The target is a predicted nucleotidyltransferase from Cyclobacteriaceae, and the binder is an antibody Fv with a heavy chain (HC) and a light chain (LC), each numbered sequentially.

Target sequence: MKTGLSKEVWNEITEVFEKFTKINQVILFGSRAMGNFREGSDIDLAVKGDHIVLKDLLDIEVALEDLELIYKIDLVDFNKINNPELQAHIDRVGMVVYSKKMNKIDTTSLKTS

Starting design: VH: EVQLQQSGAELVKPGASVKLSCKASGYTSTKYLIYWVKQRPGQGPEWIGEILTRNGETKFNEKFKSKATLTVDKSSSTAYIQLSSLTSEDSAVYYCSSFVYNAKTNEYSSYWGQGTTLTVSS VL: DVVMTQTPKFLLVSAGDRVTITCKASQSVGDDLAWYQQKPGQSPKLLIYYASIRATGVPDRFTGSGYGTDFTFTISAVQAEDLAVYFCQQFYSTPYTFGGGTKLEIK

Computed backbone of the complex, before any changes:
């Protein structure tokens, strides 16, 4: 399934997450995961990790902003989601786009066109 | 350069409240936390809590949750700590601090205010 | 809360001596540990973060190591200007607790 983002964009994003060892997985959700995105759609990311605190999220956001991509990147902590509708949405349509363990999931969960 | 400038020393009576300030300058991002730390002579520092300057979101050491209130004034880039129902145990130096990530260098820096001495005396 | 136990509480050494200070955490904090120097009458200064990374401008004689629960801070050859209180802090989980401090004095 296409996300509307180039391999180069995904490489820049995943290189950011590689700097933050607490992050085990990153899950794409929202319109880009469903395939109904527009050109300017946000990049909606949920992170999973070990004992993520607010400081961790802020630093990752700063690093993603430093990439100077034309897209707005929205970041949430998967384990602190209180909204049942958001949780169900991510469970239904979420795509793993980064995995710290460098296994087949990291490369095979990103579909090529 | 990042600087944290704290308000001057306070002498207050037991049972009163006091509000201490920490003015921040030199930040390139609004996505930073201000930490508050209590330090009594001859004792290790104690982390009181944190506040996100962008939206006022806070987290506290449970020990201080009923004692301290953290606020920010975004227009002046000033964080505040209010200490209530003061006792002699509240006499200490209070620091604000920040731990800042630089994405271009992938380095961290720590910034501390000069400290505010609070004396609670009957 | 993660309890940070720092030893020793006090060191009296000669210039050129090697100093070793330890912090033990009551549960694993990974490498989310910092070391600070606080000279008399001054605010704390960050020396080491992520257990082993020297902050910018910190001399090579200051080193840190460890992971999980056991952390070591070393000054390889103490100088007179190193007179201070040293303490660790964990940044793994709130509250971000400190060690009790080590007062270093030079003969």
């Amino acid at each position: 399934m296409k996300t509307g983002l180039s391999k180069e964009v995904w490489n820049e994003i995943t290189e950011v997450f590689e700097k933050f060892t607490k992050i085990n997985q990153v899950i794409l959700f929202g319109s880009r995961a469903m395939g109904n995105f527009r050109e300017g759609s946000d990049i909606d990311l949920a992170v999973k990790g070990d004992h993520i605190v607010l400081k961790d999220l802020l630093d990752i956001e700063v690093a993603l902003e430093d990439l100077e991509l034309i897209y707005k990147i929205d970041l949430v902590d998967f384990n602190k989601i209180n909204n049942p509708e958001l949780q169900a949405h991510i469970d239904r349509v979420g795509m793993v786009v980064y995995s710290k363990k460098m296994n087949k999931i990291d490369t095979t969960s990103l579909k090529t066109s | 350069e990042v600087q944290l400038q704290q308000s001057g020393a306070e002498l207050v009576k037991p049972g009163a409240s006091v509000k201490l300030s920490c003015k921040a300058s030199g930040y390139t991002s609004t996505k930073y936390l201000i930490y508050w730390v209590k330090q009594r002579p001859g004792q290790g520092p104690e982390w009181i809590g944190e506040i996100l300057t962008r939206n006022g979101e806070t987290k506290f050491n449970e020990k201080f949750k009923s004692k301290a209130t953290l606020t920010v004034d975004k227009s002046s880039s000033t964080a505040y700590i209010q200490l209530s129902s003061l006792t002699s145990e509240d006499s200490a130096v209070y620091y604000c601090s920040s731990f800042v990530y630089n994405a271009k260098t992938n380095e961290y820096s720590s910034y501390w205010g000069q400290g505010t001495t609070l004396t609670v005396s009957s | 809360d993660v309890v940070m136990t720092q030893t020793p509480k006090f060191l009296l050494v000669s210039a050129g001596d090697r100093v070793t200070i330890t912090c033990k955490a009551s549960q694993s904090v990974g490498d989310d540990l910092a070391w600070y120097q606080q000279k008399p009458g001054q605010s704390p200064k960050l020396l080491i973060y992520y257990a082993s990374i020297r902050a910018t401008g910190v001399p090579d004689r200051f080193t840190g190591s460890g992971y999980g629960t056991d952390f070591t801070f070393t000054i390889s050859a103490v100088q007179a200007e190193d007179l201070a209180v040293y303490f660790c802090q964990q940044f793994y989980s709130t509250p971000y607790t400190f060690g009790g401090g080590t007062k270093l004095e030079i003969k």

Every structure and every effect described here is computed by a structure prediction model; binding itself has not been measured.

## Mutant 1: HC E57M + HC Y101L

HC Glu57, in CDR-H2, only grazes the target's Leu54, whereas HC Tyr101, in CDR-H3, packs against the target's Phe20 and Asp59. When E57M + Y101L is introduced into the starting design, binding to the target is predicted to decline, and neither change is kept. Met57 still grazes Leu54 and Leu101 still reaches Phe20 and Asp59, but nearby HC Ala103 loses its packing on the target's Val62. Leucine's lack of an aromatic ring may contribute, though the pair is not separated.

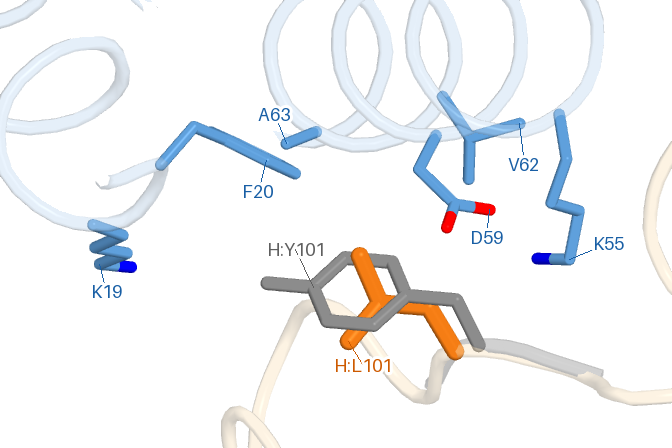
HC Y101L near target residues Phe20, Asp59 and Val62, with the old side chain in gray, the new one in orange and the target in blue. These views use one predicted model apiece and draw its polar contacts as dashes; the description keeps to bonds found in a majority of the models.

## Mutant 2: HC Y108R

HC Tyr108, in CDR-H3, hydrogen-bonds to the target's Asp59 and packs against it. Summary line: Y108R and predicted binding to the target. Direction: upward. The change is carried forward. Arg108 makes only slight contact with Phe20 and Asp59, while HC Asn106 now packs on the target's Lys19. The contacts do not fully explain the gain; a positive charge near the acidic Asp59 is plausibly favorable.

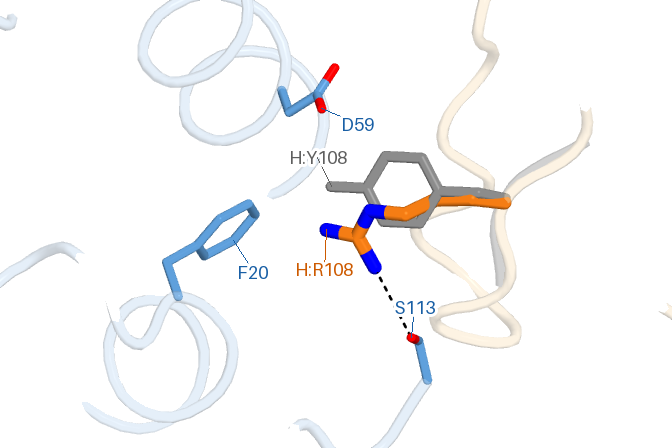
HC Y108R near target residues Phe20 and Asp59, with the old binder laid onto the new pose.

## Mutant 3: HC T53I + LC D32Y

HC Thr53, in CDR-H2, has no steady contact with the target. LC Asp32, in CDR-L1, forms a salt bridge with the target's Lys22. Swapping in T53I + D32Y is predicted to leave the binder a stronger binder of the target, and both changes join the best design so far. Ile53 still touches nothing steadily, while Tyr32 exchanges the salt bridge for packing on Lys22. HC Leu52 and HC Glu57 now pack on the target's Leu54, and LC Ser93 on its His51. An aromatic ring may suit the long Lys22 side chain, but the two changes are not tested apart.

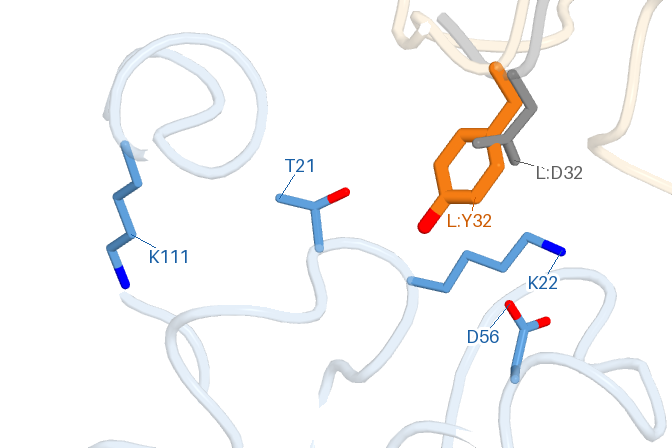
LC D32Y beside target residues Thr21, Lys22 and Asp56.

## Mutant 4: HC K31R + HC R54A + HC V100T + LC Y32D

HC Lys31, in CDR-H1, forms salt bridges with the target's Glu61 and Glu65, and HC Arg54, in CDR-H2, forms another with Glu61. HC Val100 has slight contact with the target's Lys55, and LC Tyr32 packs on Lys22. When the four changes are introduced into the best design so far, predicted binding declines sharply, and all are dropped. Arg31 keeps both salt bridges and Asp32 regains its own with Lys22, but Ala54 touches nothing steadily. The loss of a positive charge facing Glu61 is one likely factor among four changes.

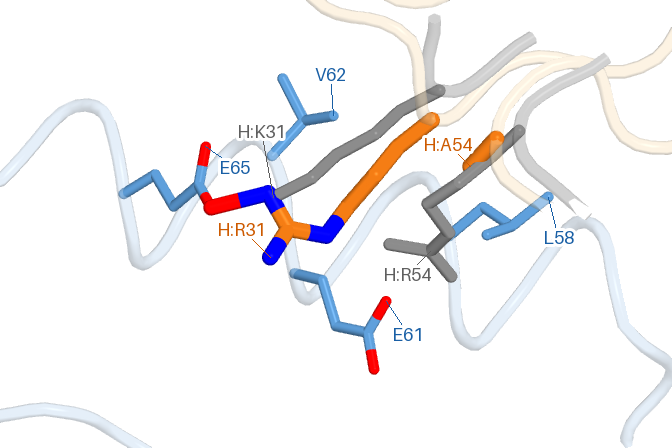
HC K31R + R54A near target residues Leu58, Glu61, Val62 and Glu65.

## Mutant 5: HC L52T + HC E107G

HC Leu52, in CDR-H2, packs on the target's Leu54 and Leu58; HC Glu107, in CDR-H3, has no steady contact. Summary line: L52T + E107G and predicted binding to the target. Direction: downward. The best design so far is unchanged. Thr52 merely grazes Leu54, Gly107 touches nothing steadily, and LC Ser93 no longer packs on His51. A smaller, more polar side chain may serve this greasy patch poorly, although E107G could also contribute.

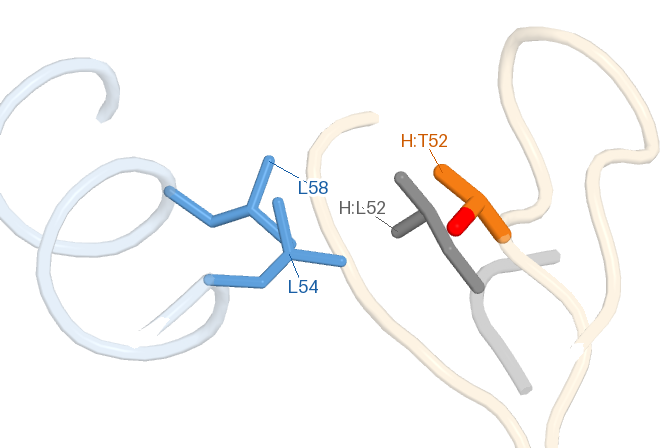
HC L52T facing target residues Leu54 and Leu58.

## Mutant 6: HC Y32F + LC D31G + LC Y32L + LC Y96P

HC Tyr32 and LC Asp31 have no steady contact with the target. LC Tyr32 packs on Lys22, and LC Tyr96, in CDR-L3, lightly touches the target's Val53 and Lys55. Swapping in all four changes is predicted to leave the binder a much weaker binder of the target, so none is kept. Leu32 still packs on Lys22, but Pro96 loses its light contacts, and HC Arg54 loses its salt bridge with Glu61 without being changed itself. Glycine and proline may alter the loops' shape; no single culprit can be named.

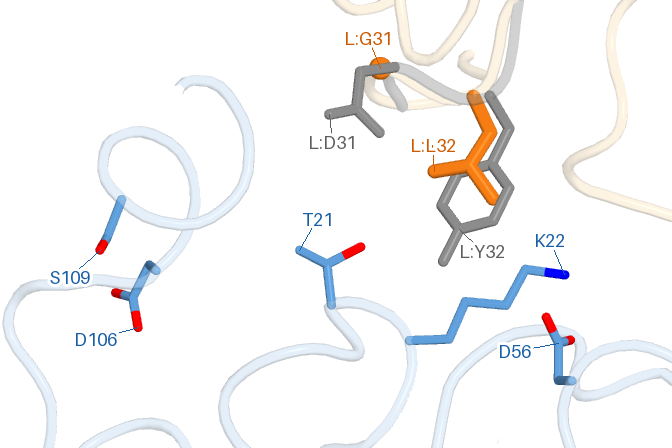
LC D31G + Y32L near target residues Thr21, Lys22 and Asp56.

## Mutant 7: HC L33F + HC Y35F

HC Leu33, in CDR-H1, packs on the target's Leu54, Lys55 and Leu58, while HC Tyr35 lightly touches Lys55. When L33F + Y35F is introduced into the best design so far, binding to the target is predicted to decline severely, and the pair is discarded. Phe33 reaches the same three residues, but Phe35 loses its touch, HC Lys31 stops packing on Glu65 and HC Leu52 stops packing on Leu54. The larger ring at position 33 may crowd its neighbors.

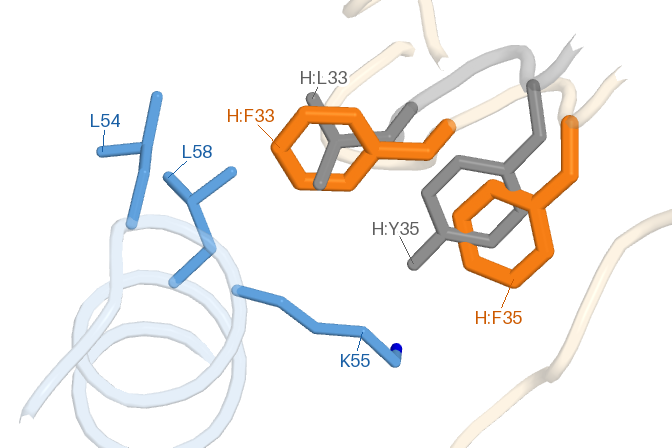
HC L33F + Y35F near target residues Leu54, Lys55 and Leu58.

## Mutant 8: HC K31R + HC L52A + LC Y32F + LC Y92F

HC Lys31 forms salt bridges with Glu61 and Glu65, HC Leu52 packs on Leu54 and Leu58, and LC Tyr32 packs on Lys22. LC Tyr92, in CDR-L3, packs on Lys22 and His51, hydrogen-bonds to His51, and bonds to Lys22 through its backbone. Summary line: K31R + L52A + Y32F + Y92F and predicted binding to the target. Direction: upward. All four changes are carried forward. Arg31 keeps its salt bridges and adds packing on Leu58 and Val62, perhaps because it is larger. Ala52 only grazes Leu54, Phe32 still packs on Lys22, and Phe92 loses just the bond to His51.

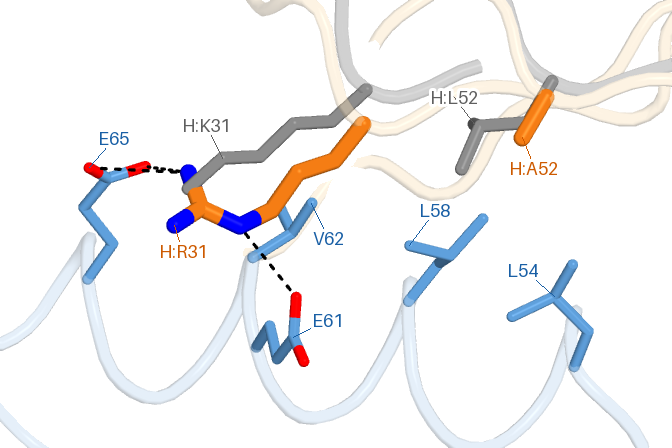
HC K31R + L52A near target residues Leu54, Leu58, Glu61, Val62 and Glu65.

## Mutant 9: HC R54W + LC F32N + LC F91W + LC S93A

HC Arg54 forms its salt bridge with Glu61, LC Phe32 packs on Lys22, LC Phe91 lightly touches Lys22, and LC Ser93 packs on His51. Swapping in these four changes is predicted to leave the binder a far weaker binder of the target, and they are not kept. Trp54 packs on Leu58 but cannot replace the lost charge. Asn32 hydrogen-bonds to Lys22 and to the backbone of His51, Trp91 grazes Val53, and Ala93 has no steady contact. HC Arg31 also loses its packing, so new polar bonds do not appear to compensate.

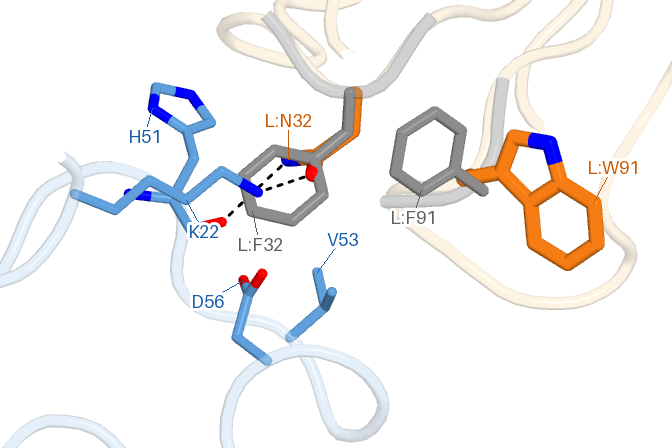
LC F32N + F91W near target residues Lys22, His51 and Val53, with the old binder laid onto the new pose.

## Mutant 10: HC R31V

HC Arg31 packs on Leu58, Glu61 and Val62 and forms salt bridges with Glu61 and Glu65. When R31V is introduced into the best design so far, predicted binding falls steeply, and Arg31 stays. The model cannot place this mutant reliably, so its contacts cannot be read. Valine carries no charge to pair with the two glutamates, which probably matters, since this change is tested alone.

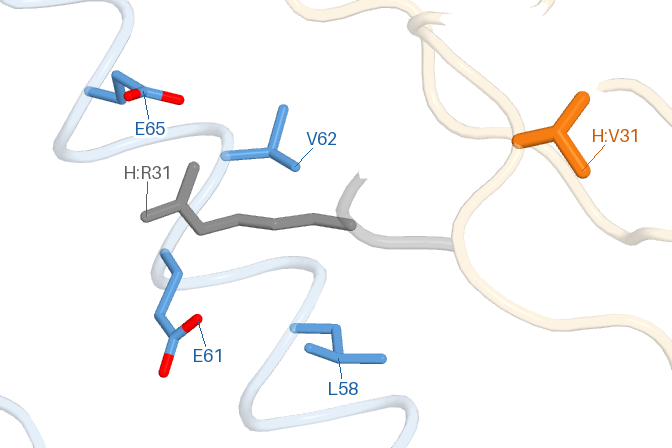
HC R31V near target residues Leu58, Glu61, Val62 and Glu65, laid onto the earlier design's pose.

## Mutant 11: HC L33R + HC Y101I

HC Leu33 packs on Leu54, Lys55 and Leu58; HC Tyr101 now packs on Phe20, Asp59, Val62 and Ala63. Summary line: L33R + Y101I and predicted binding to the target. Direction: strongly downward. Both changes are rejected. Again the predicted placement is too uncertain to yield contacts. A positive charge at position 33, near the target's Lys55, is likely unfavorable, but the loss of Tyr101 may matter as much.

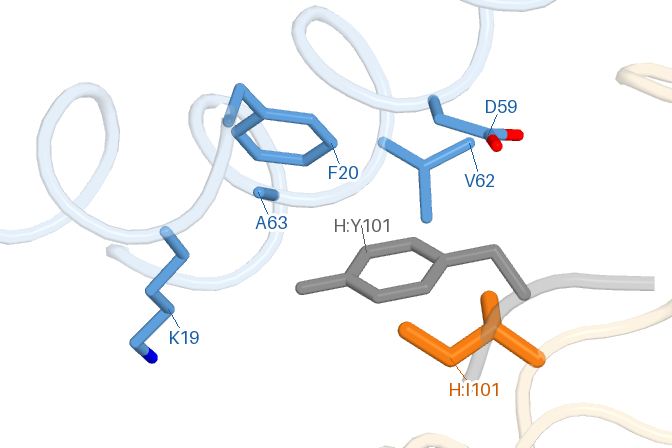
HC Y101I near target residues Phe20, Asp59, Val62 and Ala63, laid onto the earlier design's pose.

## Mutant 12: HC L33V + HC R54P

The same HC Leu33 is shortened here, and HC Arg54, which pairs with Glu61, is replaced as well. Swapping in L33V + R54P is predicted to leave the binder a weaker binder of the target, and the best design so far stands. Val33 packs only on Lys55, and Pro54 merely grazes Leu58. HC Phe99 also loses its packing on Lys55. The shorter side chain and the missing charge are both plausible causes.

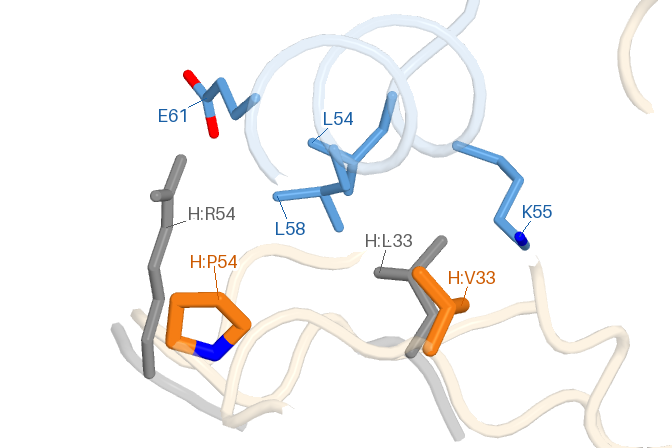
HC L33V + R54P near target residues Leu54, Lys55, Leu58 and Glu61.

## Mutant 13: HC R54N + HC Y101H

HC Arg54 holds its salt bridge with Glu61, and HC Tyr101 packs on Phe20, Asp59, Val62 and Ala63. When R54N + Y101H is introduced into the best design so far, binding to the target is predicted to decline greatly; neither change is retained. Asn54 has no steady contact, and His101 keeps only Phe20 and Asp59. HC Lys104 also loses its salt bridge with the target's Asp66. Losing the charge at position 54 probably hurts, but its share is unknown.

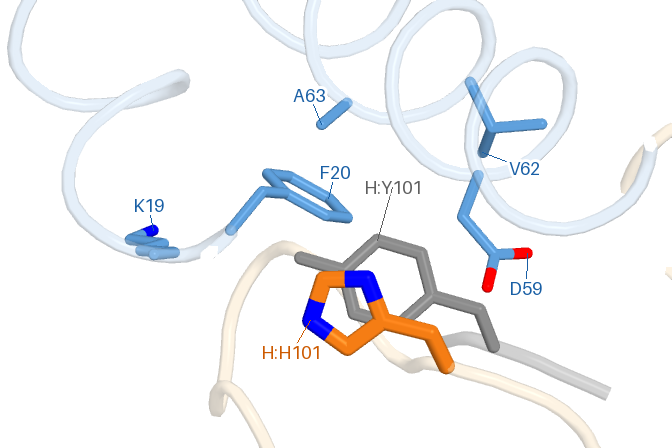
HC Y101H near target residues Phe20, Asp59, Val62 and Ala63.

## Mutant 14: HC Y101E

HC Tyr101, with its four packing partners, is now changed alone. Summary line: Y101E and predicted binding to the target. Direction: steeply downward. Tyr101 is kept. No reliable placement emerges, so the new contacts remain unknown. A negative charge beside Asp59 and the greasy Phe20, Val62 and Ala63 is a likely reason.

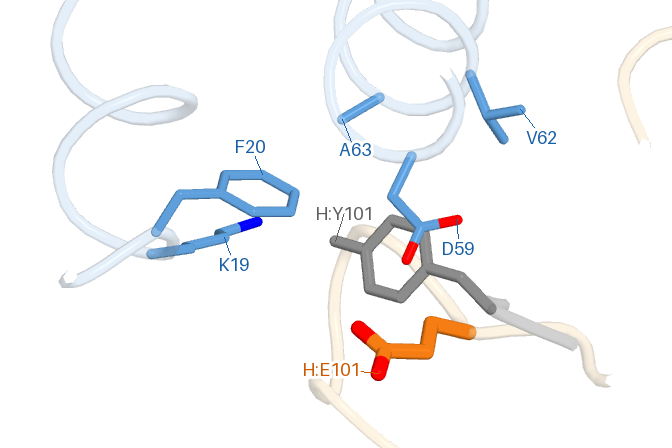
HC Y101E near target residues Phe20, Asp59, Val62 and Ala63, laid onto the earlier design's pose.

## Mutant 15: HC Y32T + HC Y35F + HC Y101F + LC S93R

HC Tyr32 grazes Leu58, HC Tyr35 grazes Lys55, HC Tyr101 packs on its four partners, and LC Ser93 packs on His51. Swapping in the four changes is predicted to leave the binder a weaker binder of the target, and none is adopted. Thr32 and Phe35 have no steady contact, and Phe101 keeps Phe20 and Asp59 but not Val62 or Ala63. Arg93 gains a hydrogen bond to His51. The reduced packing at position 101 may outweigh that gain.

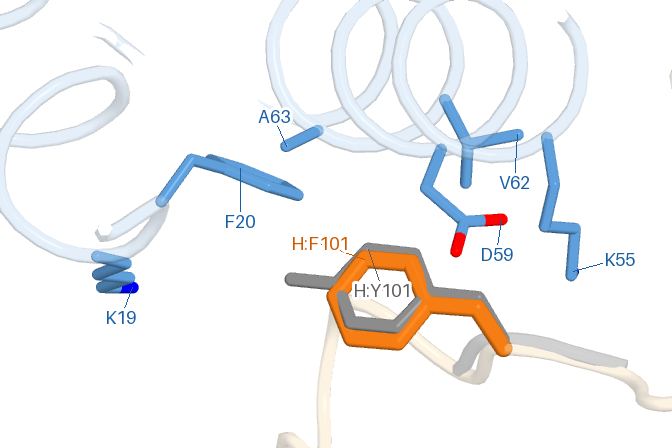
HC Y101F near target residues Phe20, Asp59, Val62 and Ala63.

## Mutant 16: LC S93T + LC Y96Q

LC Ser93 packs on His51, and LC Tyr96 lightly touches Val53 and Lys55. When S93T + Y96Q is introduced into the best design so far, binding to the target is predicted to hold steady, and the existing residues remain. Thr93 grazes His51 and Val53, while Gln96 has no steady contact. The contacts at stake are small, which may be why little changes.

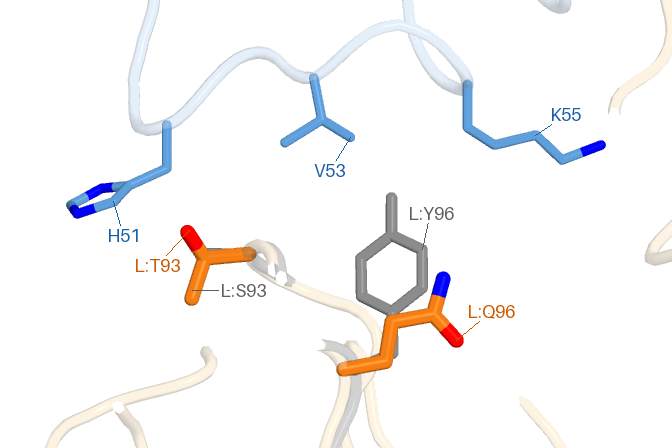
LC S93T + Y96Q near target residues His51, Val53 and Lys55.

## The final design

The best design overall is the one reached with mutant 8, predicted to bind far more strongly than the starting design. It carries HC K31R, L52A, T53I and Y108R, and LC D32F and Y92F.

Final design: VH: EVQLQQSGAELVKPGASVKLSCKASGYTSTRYLIYWVKQRPGQGPEWIGEIAIRNGETKFNEKFKSKATLTVDKSSSTAYIQLSSLTSEDSAVYYCSSFVYNAKTNERSSYWGQGTTLTVSS VL: DVVMTQTPKFLLVSAGDRVTITCKASQSVGDFLAWYQQKPGQSPKLLIYYASIRATGVPDRFTGSGYGTDFTFTISAVQAEDLAVYFCQQFFSTPYTFGGGTKLEIK

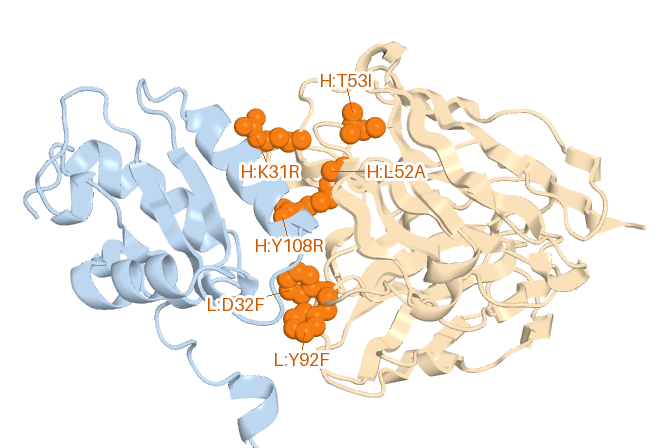
The whole final complex, with the target in pale blue, the binder in pale orange and the changed side chains as orange spheres.

## What this target wants from a binder

The predictions favor positive charge facing the target's Glu61 and Glu65. At HC 31, lysine and arginine both make the salt bridges, and valine alone is strongly unfavorable. HC Arg54 also appears valuable: alanine, tryptophan, proline and asparagine all accompany declines, though always alongside other changes.

HC 101 favors tyrosine against Phe20, Asp59, Val62 and Ala63. Every replacement coincides with a decline, but only glutamate is tested alone. HC 33 seems to need leucine's size and greasiness, since phenylalanine, valine and arginine all appear in weaker mutants, never alone. HC 52 is less clear: threonine accompanies a loss, alanine a gain. At HC 108, arginine is favored over tyrosine in a direct test.

On the light chain, an aromatic residue at position 32 suits Lys22; aspartate, leucine and asparagine appear in much weaker combinations. Phenylalanine is acceptable at position 92, where the side chain's bond to His51 seems dispensable. Positions 93 and 96 tolerate S93T + Y96Q, but other replacements there occur only in weaker combinations. Above all, the predictions advise against removing positive charge opposite the glutamates or placing negative charge at HC 101.